An antibody Fv against a Bacillota phage protein

How does an antibody hold a surface where acids, bases and aromatic rings lie side by side? The site on this Bacillota phage protein is mostly helical, with a few loops and the start of the chain. A binder has to meet charges of both signs and cover the rings without stranding a polar group away from water.

The target sequence, possibly a single domain of the protein, is: MNYDMMLGKYISYAERVLPNDELNEVKHYYKHCEYEMALEGLLIELINTGKYPENFKYDKWEELVVYYDLNNESVFNEDIWDKFVLWEKKFN

The starting Fv is: VH: DVQLQESGPSLVKPSQTLSLTCSVTGDSVTSDDWSWIRKFPGNRLEYMGYVDIRGVTEYNPSLKSRISITRDTSKNQYYLDLNSVTTEDTATYYCANEGLTYWGQGTLVTVSA VL: DIVLTQSPATLSVTPGNSVSLSCRASQSVRKDLHWYQQKSHESPRLLIKAASRLNSGIPSRFSGSGSGTDFTLSINSVETEDFGMYFCQQTSSSPSTFGGGTKLEIK

Predicted structure:
């Protein structure tokens, strides 16, 4: 369980529900090892569209979010944790 | 309530292929990544490899020429094949999800002439 | 391969006392270090993930700390069911590797 590689896989799982141009900035951050920014950007796009990635398991996504401390700190959106929790609840 | 159970032979002869099955219940074999781990005599653990939700594998380089991990989605099972075994492959073999939160009970495989 | 060195090899403790188990990595694994318990005749059980995250269902007397190369598993007020083997695992670099284990036994 390498979390940086897990993030890379999870970006790929979103490709089927988000257009490539919406993912370009996310992939740019990931390519340059800006993993917190990549994950937060990915969550913003998914939440805003209301879509869920391939094989969505909220416990796994929550683990990744907590690993990168997005439950405590954010780069772009200070409400990202609250929005993530609401977004994952709608999946059920 | 994910449950994993290993099955297969307990005795394998040198130079043969060790083949094990992991039966998965409570989740689909296509909805997680699935691993094999072994524990040698003397309490040494080795991560052998995994297969992901898209069927892509990653193997421990020490095993790369001998190991194969595959799955059968219709049976909800995944498999370990380890070729050309020696007595040094004697170990307890565990199946587990990639995050190692669910483990099978383990099965002792002895490699002996 | 990253070598994980666990110490001590054996730790004897009277129930009710607290203990700390050490895991040292041969190079930085950042916080990608996980702890497992294995009791006799059982499968390993994940206790701590990513150095300090308590796994669901694990008693709060277990805690983990550290980053980089030095990691600690702490058990506050050891109970008799805590007796067994403890392993650390790194997932920072391929292949993933485990430590040699610490045996926790009742004094």
């Amino acid at each position: 369980m390498n979390y940086d590689m897990m993030l890379g896989k999870y970006i790929s799982y979103a490709e089927r529900v988000l257009p490539n141009d919406e993912l370009n900035e996310v992939k740019h951050y990931y390519k340059h090892c800006e993993y917190e920014m990549a994950l937060e950007g990915l969550l913003i796009e998914l939440i805003n569209t209301g879509k869920y990635p391939e094989n969505f398991k909220y416990d796994k996504w929550e683990e990744l979010v907590v690993y990168y401390d997005l439950n405590n700190e954010s780069v772009f959106n200070e409400d990202i944790w609250d929005k993530f929790v609401l977004w994952e609840k709608k999946f059920n | 309530d994910v449950q994993l159970q290993e099955s297969g032979p307990s005795l394998v002869k040198p130079s043969q292929t060790l083949s094990l099955t992991c039966s998965v219940t409570g989740d689909s074999v296509t909805s997680d990544d699935w691993s094999w781990i072994r524990k040698f005599p003397g309490n040494r653990l080795e991560y052998m490899g995994y297969v992901d939700i898209r069927g892509v594998t990653e193997y421990n380089p020490s095993l790369k020429s001998r190991i194969s991990i595959t799955r059968d989605t219709s049976k909800n099972q995944y498999y370990l094949d380890l070729n050309s075994v020696t007595t040094e492959d004697t170990a307890t073999y565990y199946c587990a999800n990639e995050g190692l939160t669910y483990w099978g009970q383990g099965t002792l495989v002895t490699v002996s002439a | 391969d990253i070598v994980l060195t666990q110490s001590p090899a054996t730790l004897s403790v009277t129930p009710g006392n607290s203990v700390s188990l050490s895991c040292r990595a041969s190079q930085s694994v950042r916080k990608d270090l996980h702890w497992y318990q294995q009791k006799s005749h059982e499968s390993p059980r994940l206790l701590i993930k990513a150095a300090s995250r308590l796994n669901s269902g694990i008693p709060s007397r277990f805690s983990g700390s550290g980053s980089g190369t030095d990691f600690t598993l702490s058990i506050n007020s050891v109970e008799t069911e805590d007796f067994g083997m403890y392993f650390c695992q790194q997932t920072s670099s391929s292949p993933s590797t485990f430590g040699g284990g610490t045996k926790l036994e009742i004094k």

Numbering runs sequentially along each chain, not by an antibody scheme. Binder residues carry VH or VL, and residues without a prefix belong to the target. Every structure and binding outcome here comes from a computer prediction, with no laboratory measurement. Each mutant is built on the incumbent, the best design so far, and compared with it.

Mutant 1. VH D27M + VL D32L + VL R53N is predicted to weaken binding sharply. In the incumbent, VH D27 forms a salt bridge with K57, VL D32 hydrogen-bonds to Y67 and lies against it, and VL R53 reaches the backbone of V66. Methionine and leucine cannot supply those polar bonds, and asparagine is much shorter than arginine. The mutant has no reliable pose, so these explanations remain inferences.

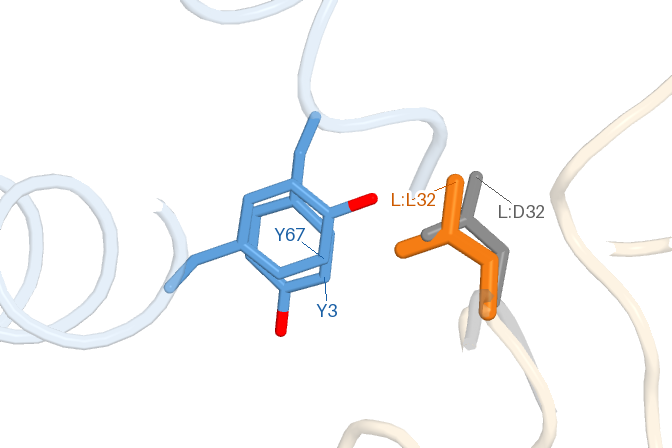
VL D32L near Y3 and Y67, overlaid on the earlier pose, with the old side chain gray, the new one orange and target residues blue. In every panel, a dashed line is a polar contact in that particular model; the text counts only contacts that most of the models share.

Mutant 2. VH D33V + VH E98Y + VL A50Y scores far below the incumbent. Valine removes the charge that pairs VH D33 with K9, and tyrosine replaces the VH E98 carboxylate that bonds to the backbone of M1. VL A50 sits against Y67, where a ring may not fit. The model cannot place this mutant confidently, and any of the changes could be responsible.

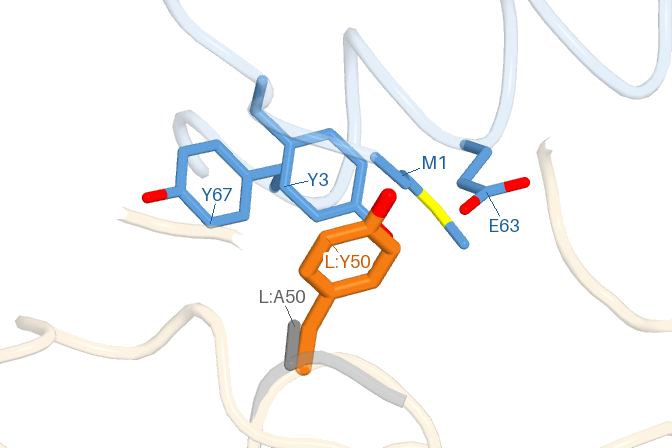
VL A50Y overlaid on the earlier pose, with M1, Y3, E63 and Y67.

Mutant 3. VH S31Q + VH D52R is expected to hurt badly. VH S31 makes backbone hydrogen bonds with N55 and K57, while VH D52 pairs with K9. No dependable pose emerges, but putting arginine beside that lysine plausibly turns attraction into repulsion.

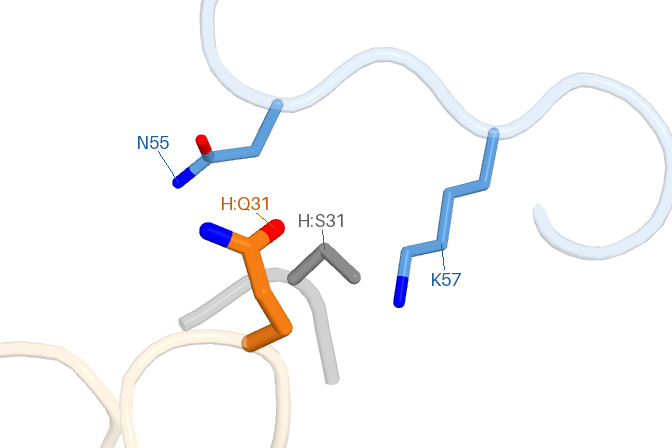
VH S31Q with N55 and K57.

Mutant 4. With VH D32W + VH E98S + VL K49G, predicted affinity is much lower. VH D32 only grazes K57 and K60, but VH E98 holds M1, and the framework residue VL K49 forms a salt bridge with E63. Serine and glycine probably cannot span those gaps, although the docking is too uncertain to show it.

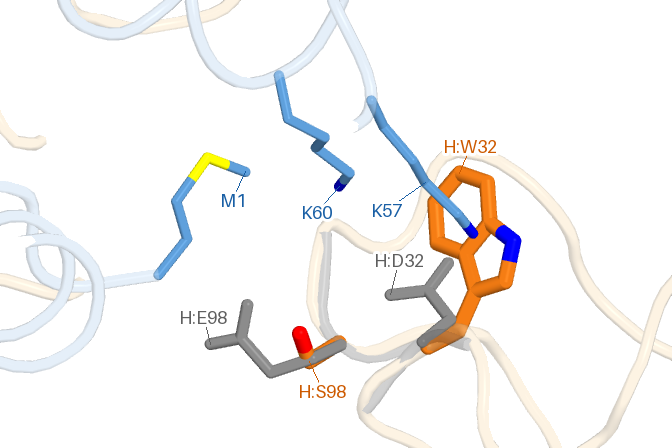
VH D32W + VH E98S overlaid on the earlier pose, with M1, K57 and K60.

Mutant 5. VH D52E + VH T101Q + VL K31R is predicted to strengthen binding, and it becomes the incumbent. The contacts do not readily explain why. VH E52 gives up the salt bridge with K9 and only brushes that residue and M1, while VH Y50 loses its hydrogen bond to K9. VH 101 makes no steady contact before or after, and VL R31 keeps the bond to the Y67 backbone. Nearby, VL D32 now rests on N2, and the VL T91 bond with N2 becomes backbone to backbone. A small resettling around the target's N-terminus may contribute, but no single change can take the credit.

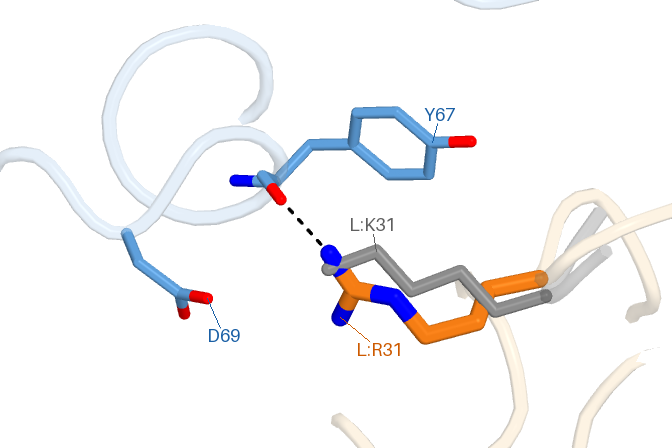
VL K31R with Y67 and D69.

Mutant 6. VH S31D + VH D32P + VL D32N is far inferior by the score. In the new incumbent, VH D32 pairs with K60, and VL D32 hydrogen-bonds to both Y67 and the Y3 backbone. Proline removes a charge and may distort the loop where VH S31 meets N55 and K57. Asparagine keeps the size of VL D32 but is a weaker hydrogen-bond acceptor. Without a trustworthy pose, we cannot separate these effects.

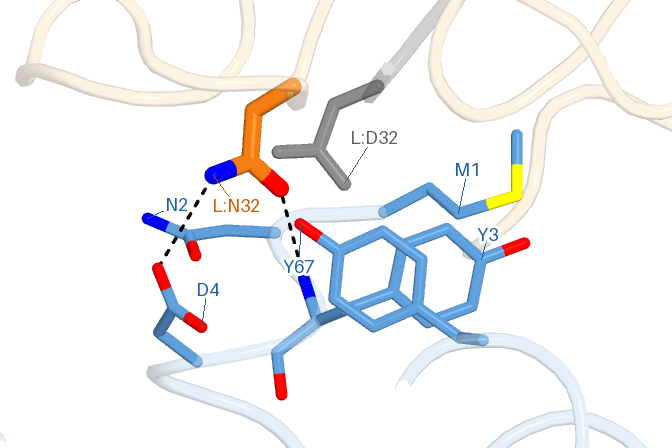
VL D32N with M1, N2, Y3, D4 and Y67.

Mutant 7. VH S31W + VH D32E + VH Y50N is expected to hurt severely, and the model finds no convincing pose. Tryptophan may crowd the close approach of VH S31 to N55 and K57. Glutamate keeps the charge facing K60 but changes its reach, and asparagine lacks the ring that VH Y50 lays against M1.

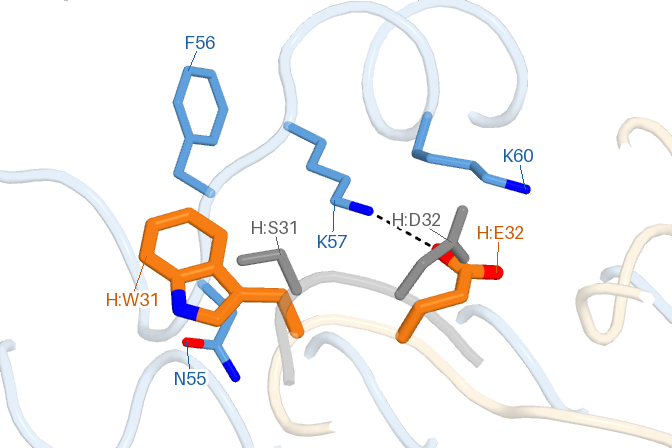
VH S31W + VH D32E with N55, F56, K57 and K60.

Mutant 8. For VL R53L + VL S92L, predicted affinity is higher, and both changes are carried forward. VL 53 trades a salt bridge with E62 and contact with V66 for packing against E63. VL L92 retains the backbone hydrogen bond with N2 and now packs against it too, while VL D32 shifts its packing from N2 to Y3. VL H34 also meets Y3, and VH D32 lies against K57. Even polar residues offer carbon surface, and covering it may be worth more than an exposed salt bridge. Either leucine, or both, could supply the gain.

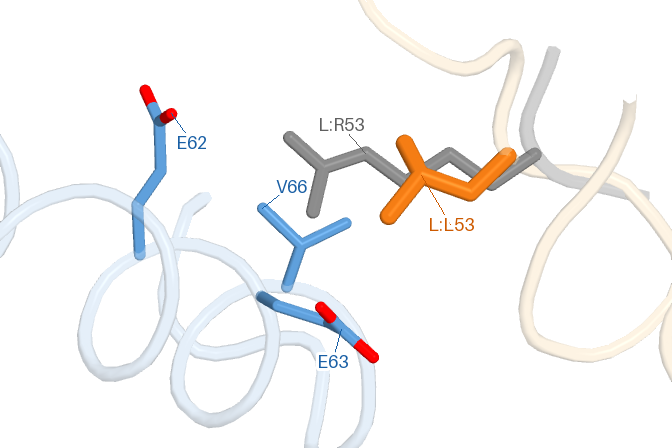
VL R53L with E62, E63 and V66.

Mutant 9. VH E52W + VL R31Y + VL L53R scores well below the incumbent, a large drop. Tryptophan gains packing on K9, but VL Y31 loses the bond to the Y67 backbone. The restored VL R53 merely skims V66 and does not recover its salt bridge. VH R54 also ends up near R16, a like charge, and packing on Y3, N55 and K57 is lost, which suggests a poorer fit across the site.

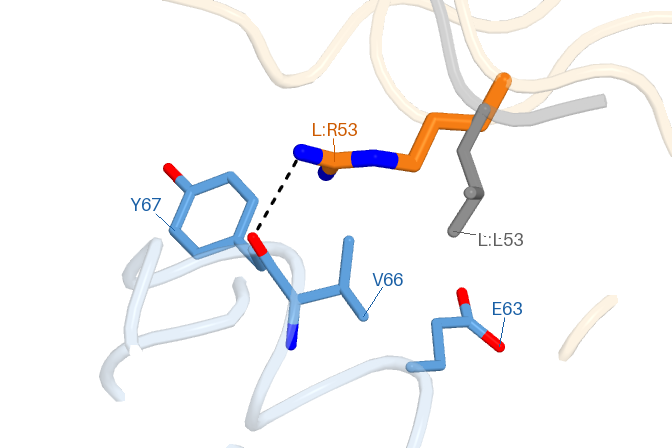
VL L53R with E63, V66 and Y67.

Mutant 10. VH E98K + VL R30Y + VL L53H is predicted to weaken binding greatly. Lysine cannot accept a hydrogen bond from the M1 backbone as VH E98 can, and tyrosine cannot replace the VL R30 salt bridge with D4. Histidine also displaces the leucine lying on E63. The pose is unresolved, so this is chemical reasoning only.

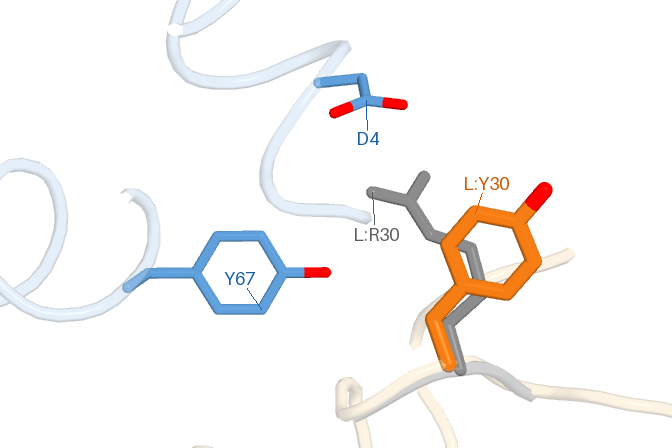
VL R30Y overlaid on the earlier pose, with D4 and Y67.

Mutant 11. Predicted affinity falls steeply with VH D33Y + VH I53L + VL T91N. VH Y33 packs on M1 at the cost of the K9 salt bridge. VH L53 loses the contacts isoleucine makes with Y13 and N55, hinting that branching matters as well as hydrophobicity. VL N91 bonds to the M1 backbone instead of N2, and VL D32 loses its hydrogen bond to Y67.

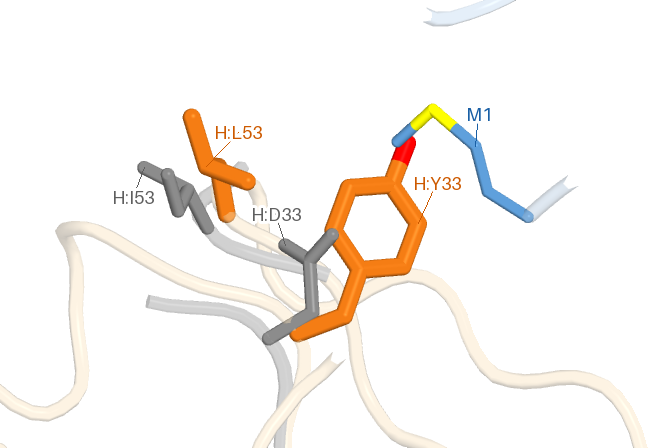
VH D33Y + VH I53L with M1, the old binder overlaid on the new pose.

Mutant 12. VH G99E + VL A50P is markedly inferior by the score. Where glycine has no steady contact, VH E99 gains a salt bridge with K60, and proline still touches Y3 as alanine does. Yet VL D32 loses both its packing on Y3 and its bond to that backbone, and VH D32 comes off K57. Both changes restrict the backbone, so altered loop shapes may outweigh the new ion pair.

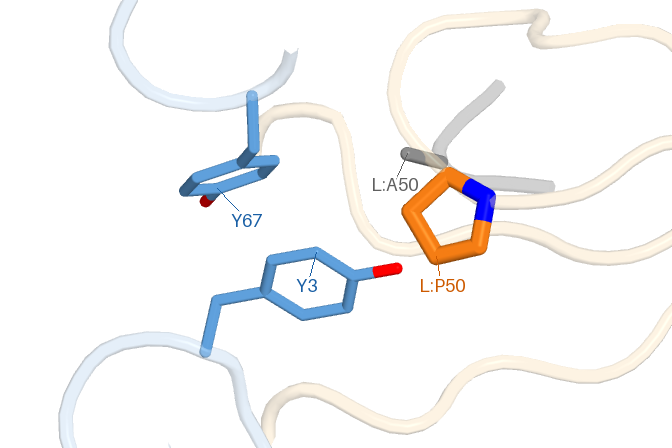
VL A50P with Y3 and Y67.

Mutant 13. VH D27G + VH Y50H + VL R30L is expected to hurt a great deal. The salt bridges from VH D27 to K57 and VL R30 to D4 disappear, and histidine fails to reach M1. VH D32 now pairs with K57, and VH E98 gives up its bond to the M1 backbone while pairing with K9. These replacements apparently do not make up the loss.

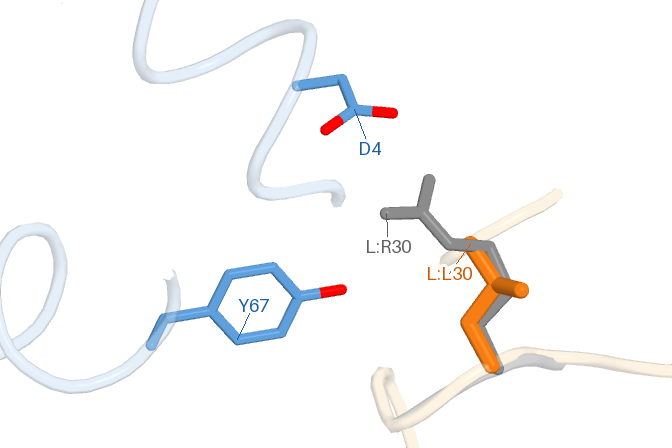
VL R30L with D4 and Y67.

Mutant 14. VH Y50L + VH R54S + VL R31Y scores below the incumbent. VH R54 bonds to the S12 backbone, lies on Y13 and pairs with E54, and serine does none of this. VH I53 also leaves Y13, and VH L50 misses M1. VL Y31 packs on Y67 without the backbone bond. The long arginines seem useful because they offer packing and hydrogen bonding together.

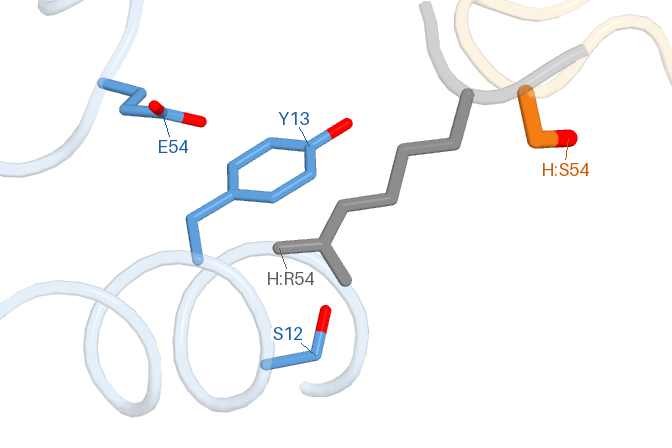
VH R54S with S12, Y13 and E54.

Mutant 15. VL R31Q + VL L53I + VL T91N is predicted to weaken binding. Isoleucine keeps contact with E63 and adds V66, so the trouble may lie elsewhere. Glutamine rests on Y67 without bonding to its backbone. As in mutant 11, VL N91 switches from N2 to M1 and VL D32 loses its bond to Y67, this time along with its bond to the Y3 backbone.

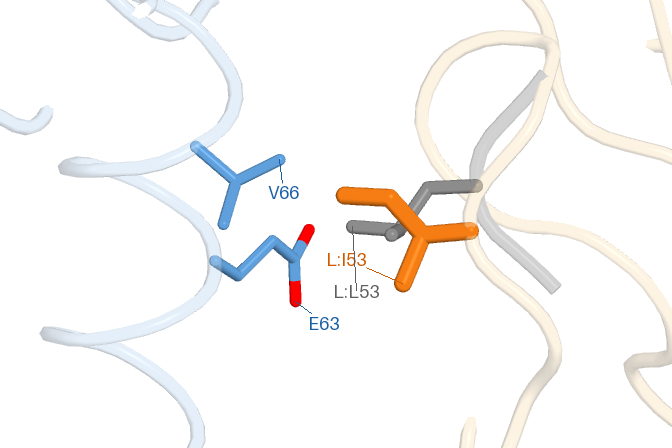
VL L53I with E63 and V66.

Mutant 16. With VH D32R + VH E52R + VH I53E, predicted affinity is far lower. VH R32 puts positive charge beside K57, and the VH D27 salt bridge is lost. VH R52 only brushes M1 and M5. VH E53 gives up the packing on Y13 and N55, and neighboring VH R54 no longer pairs with E54. Mismatched charge and lost packing probably both contribute.

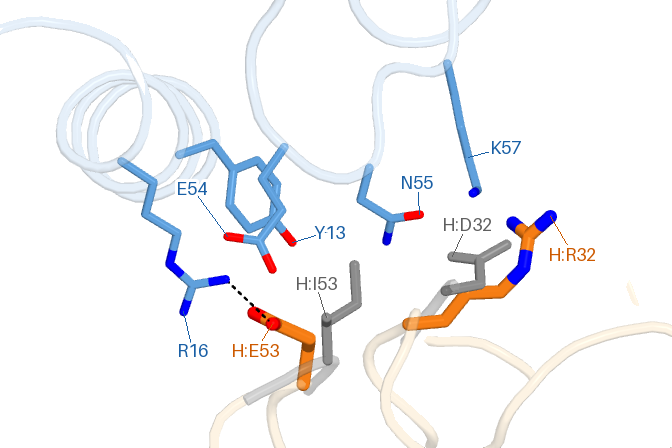
VH I53E + VH D32R with Y13, R16, E54, N55 and K57.

The best design overall is mutant 8, carrying VH D52E + VH T101Q + VL K31R + VL R53L + VL S92L. It scores far above the start, although its predicted interface is only moderately confident.

Its sequence is: VH: DVQLQESGPSLVKPSQTLSLTCSVTGDSVTSDDWSWIRKFPGNRLEYMGYVEIRGVTEYNPSLKSRISITRDTSKNQYYLDLNSVTTEDTATYYCANEGLQYWGQGTLVTVSA VL: DIVLTQSPATLSVTPGNSVSLSCRASQSVRRDLHWYQQKSHESPRLLIKAASLLNSGIPSRFSGSGSGTDFTLSINSVETEDFGMYFCQQTLSSPSTFGGGTKLEIK

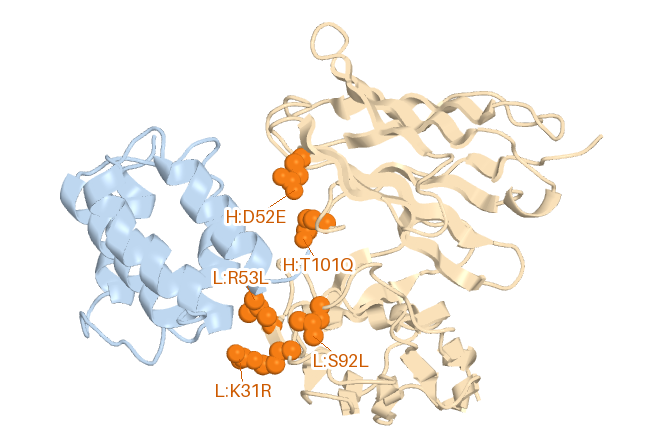
The final complex, with the target pale blue, the binder pale orange and side chains that differ from the start as orange spheres.

So what does this target want? Because the changes come in groups, the evidence for any one position is indirect. The predictions favor acids at VH 27 and VH 33 for K57 and K9, and bases at VH 54, VL 30 and VL 49 for E54, D4 and E63. Around the N-terminus and Y67, they favor a close hydrogen-bond network from VH E98, VL R31, VL D32 and VL T91. For packing, they favor tyrosine at VH 50 on M1, isoleucine at VH 53 on Y13 and N55, and leucines at VL 53 and VL 92 on E63 and N2, with small residues kept at VH 31 and VL 50.

They disfavor positive charge near K9 or K57, prolines in the contacting loops, and rings in place of paired charges. Above all, they disfavor gaining an isolated contact at the expense of the network around M1, N2, Y3 and Y67.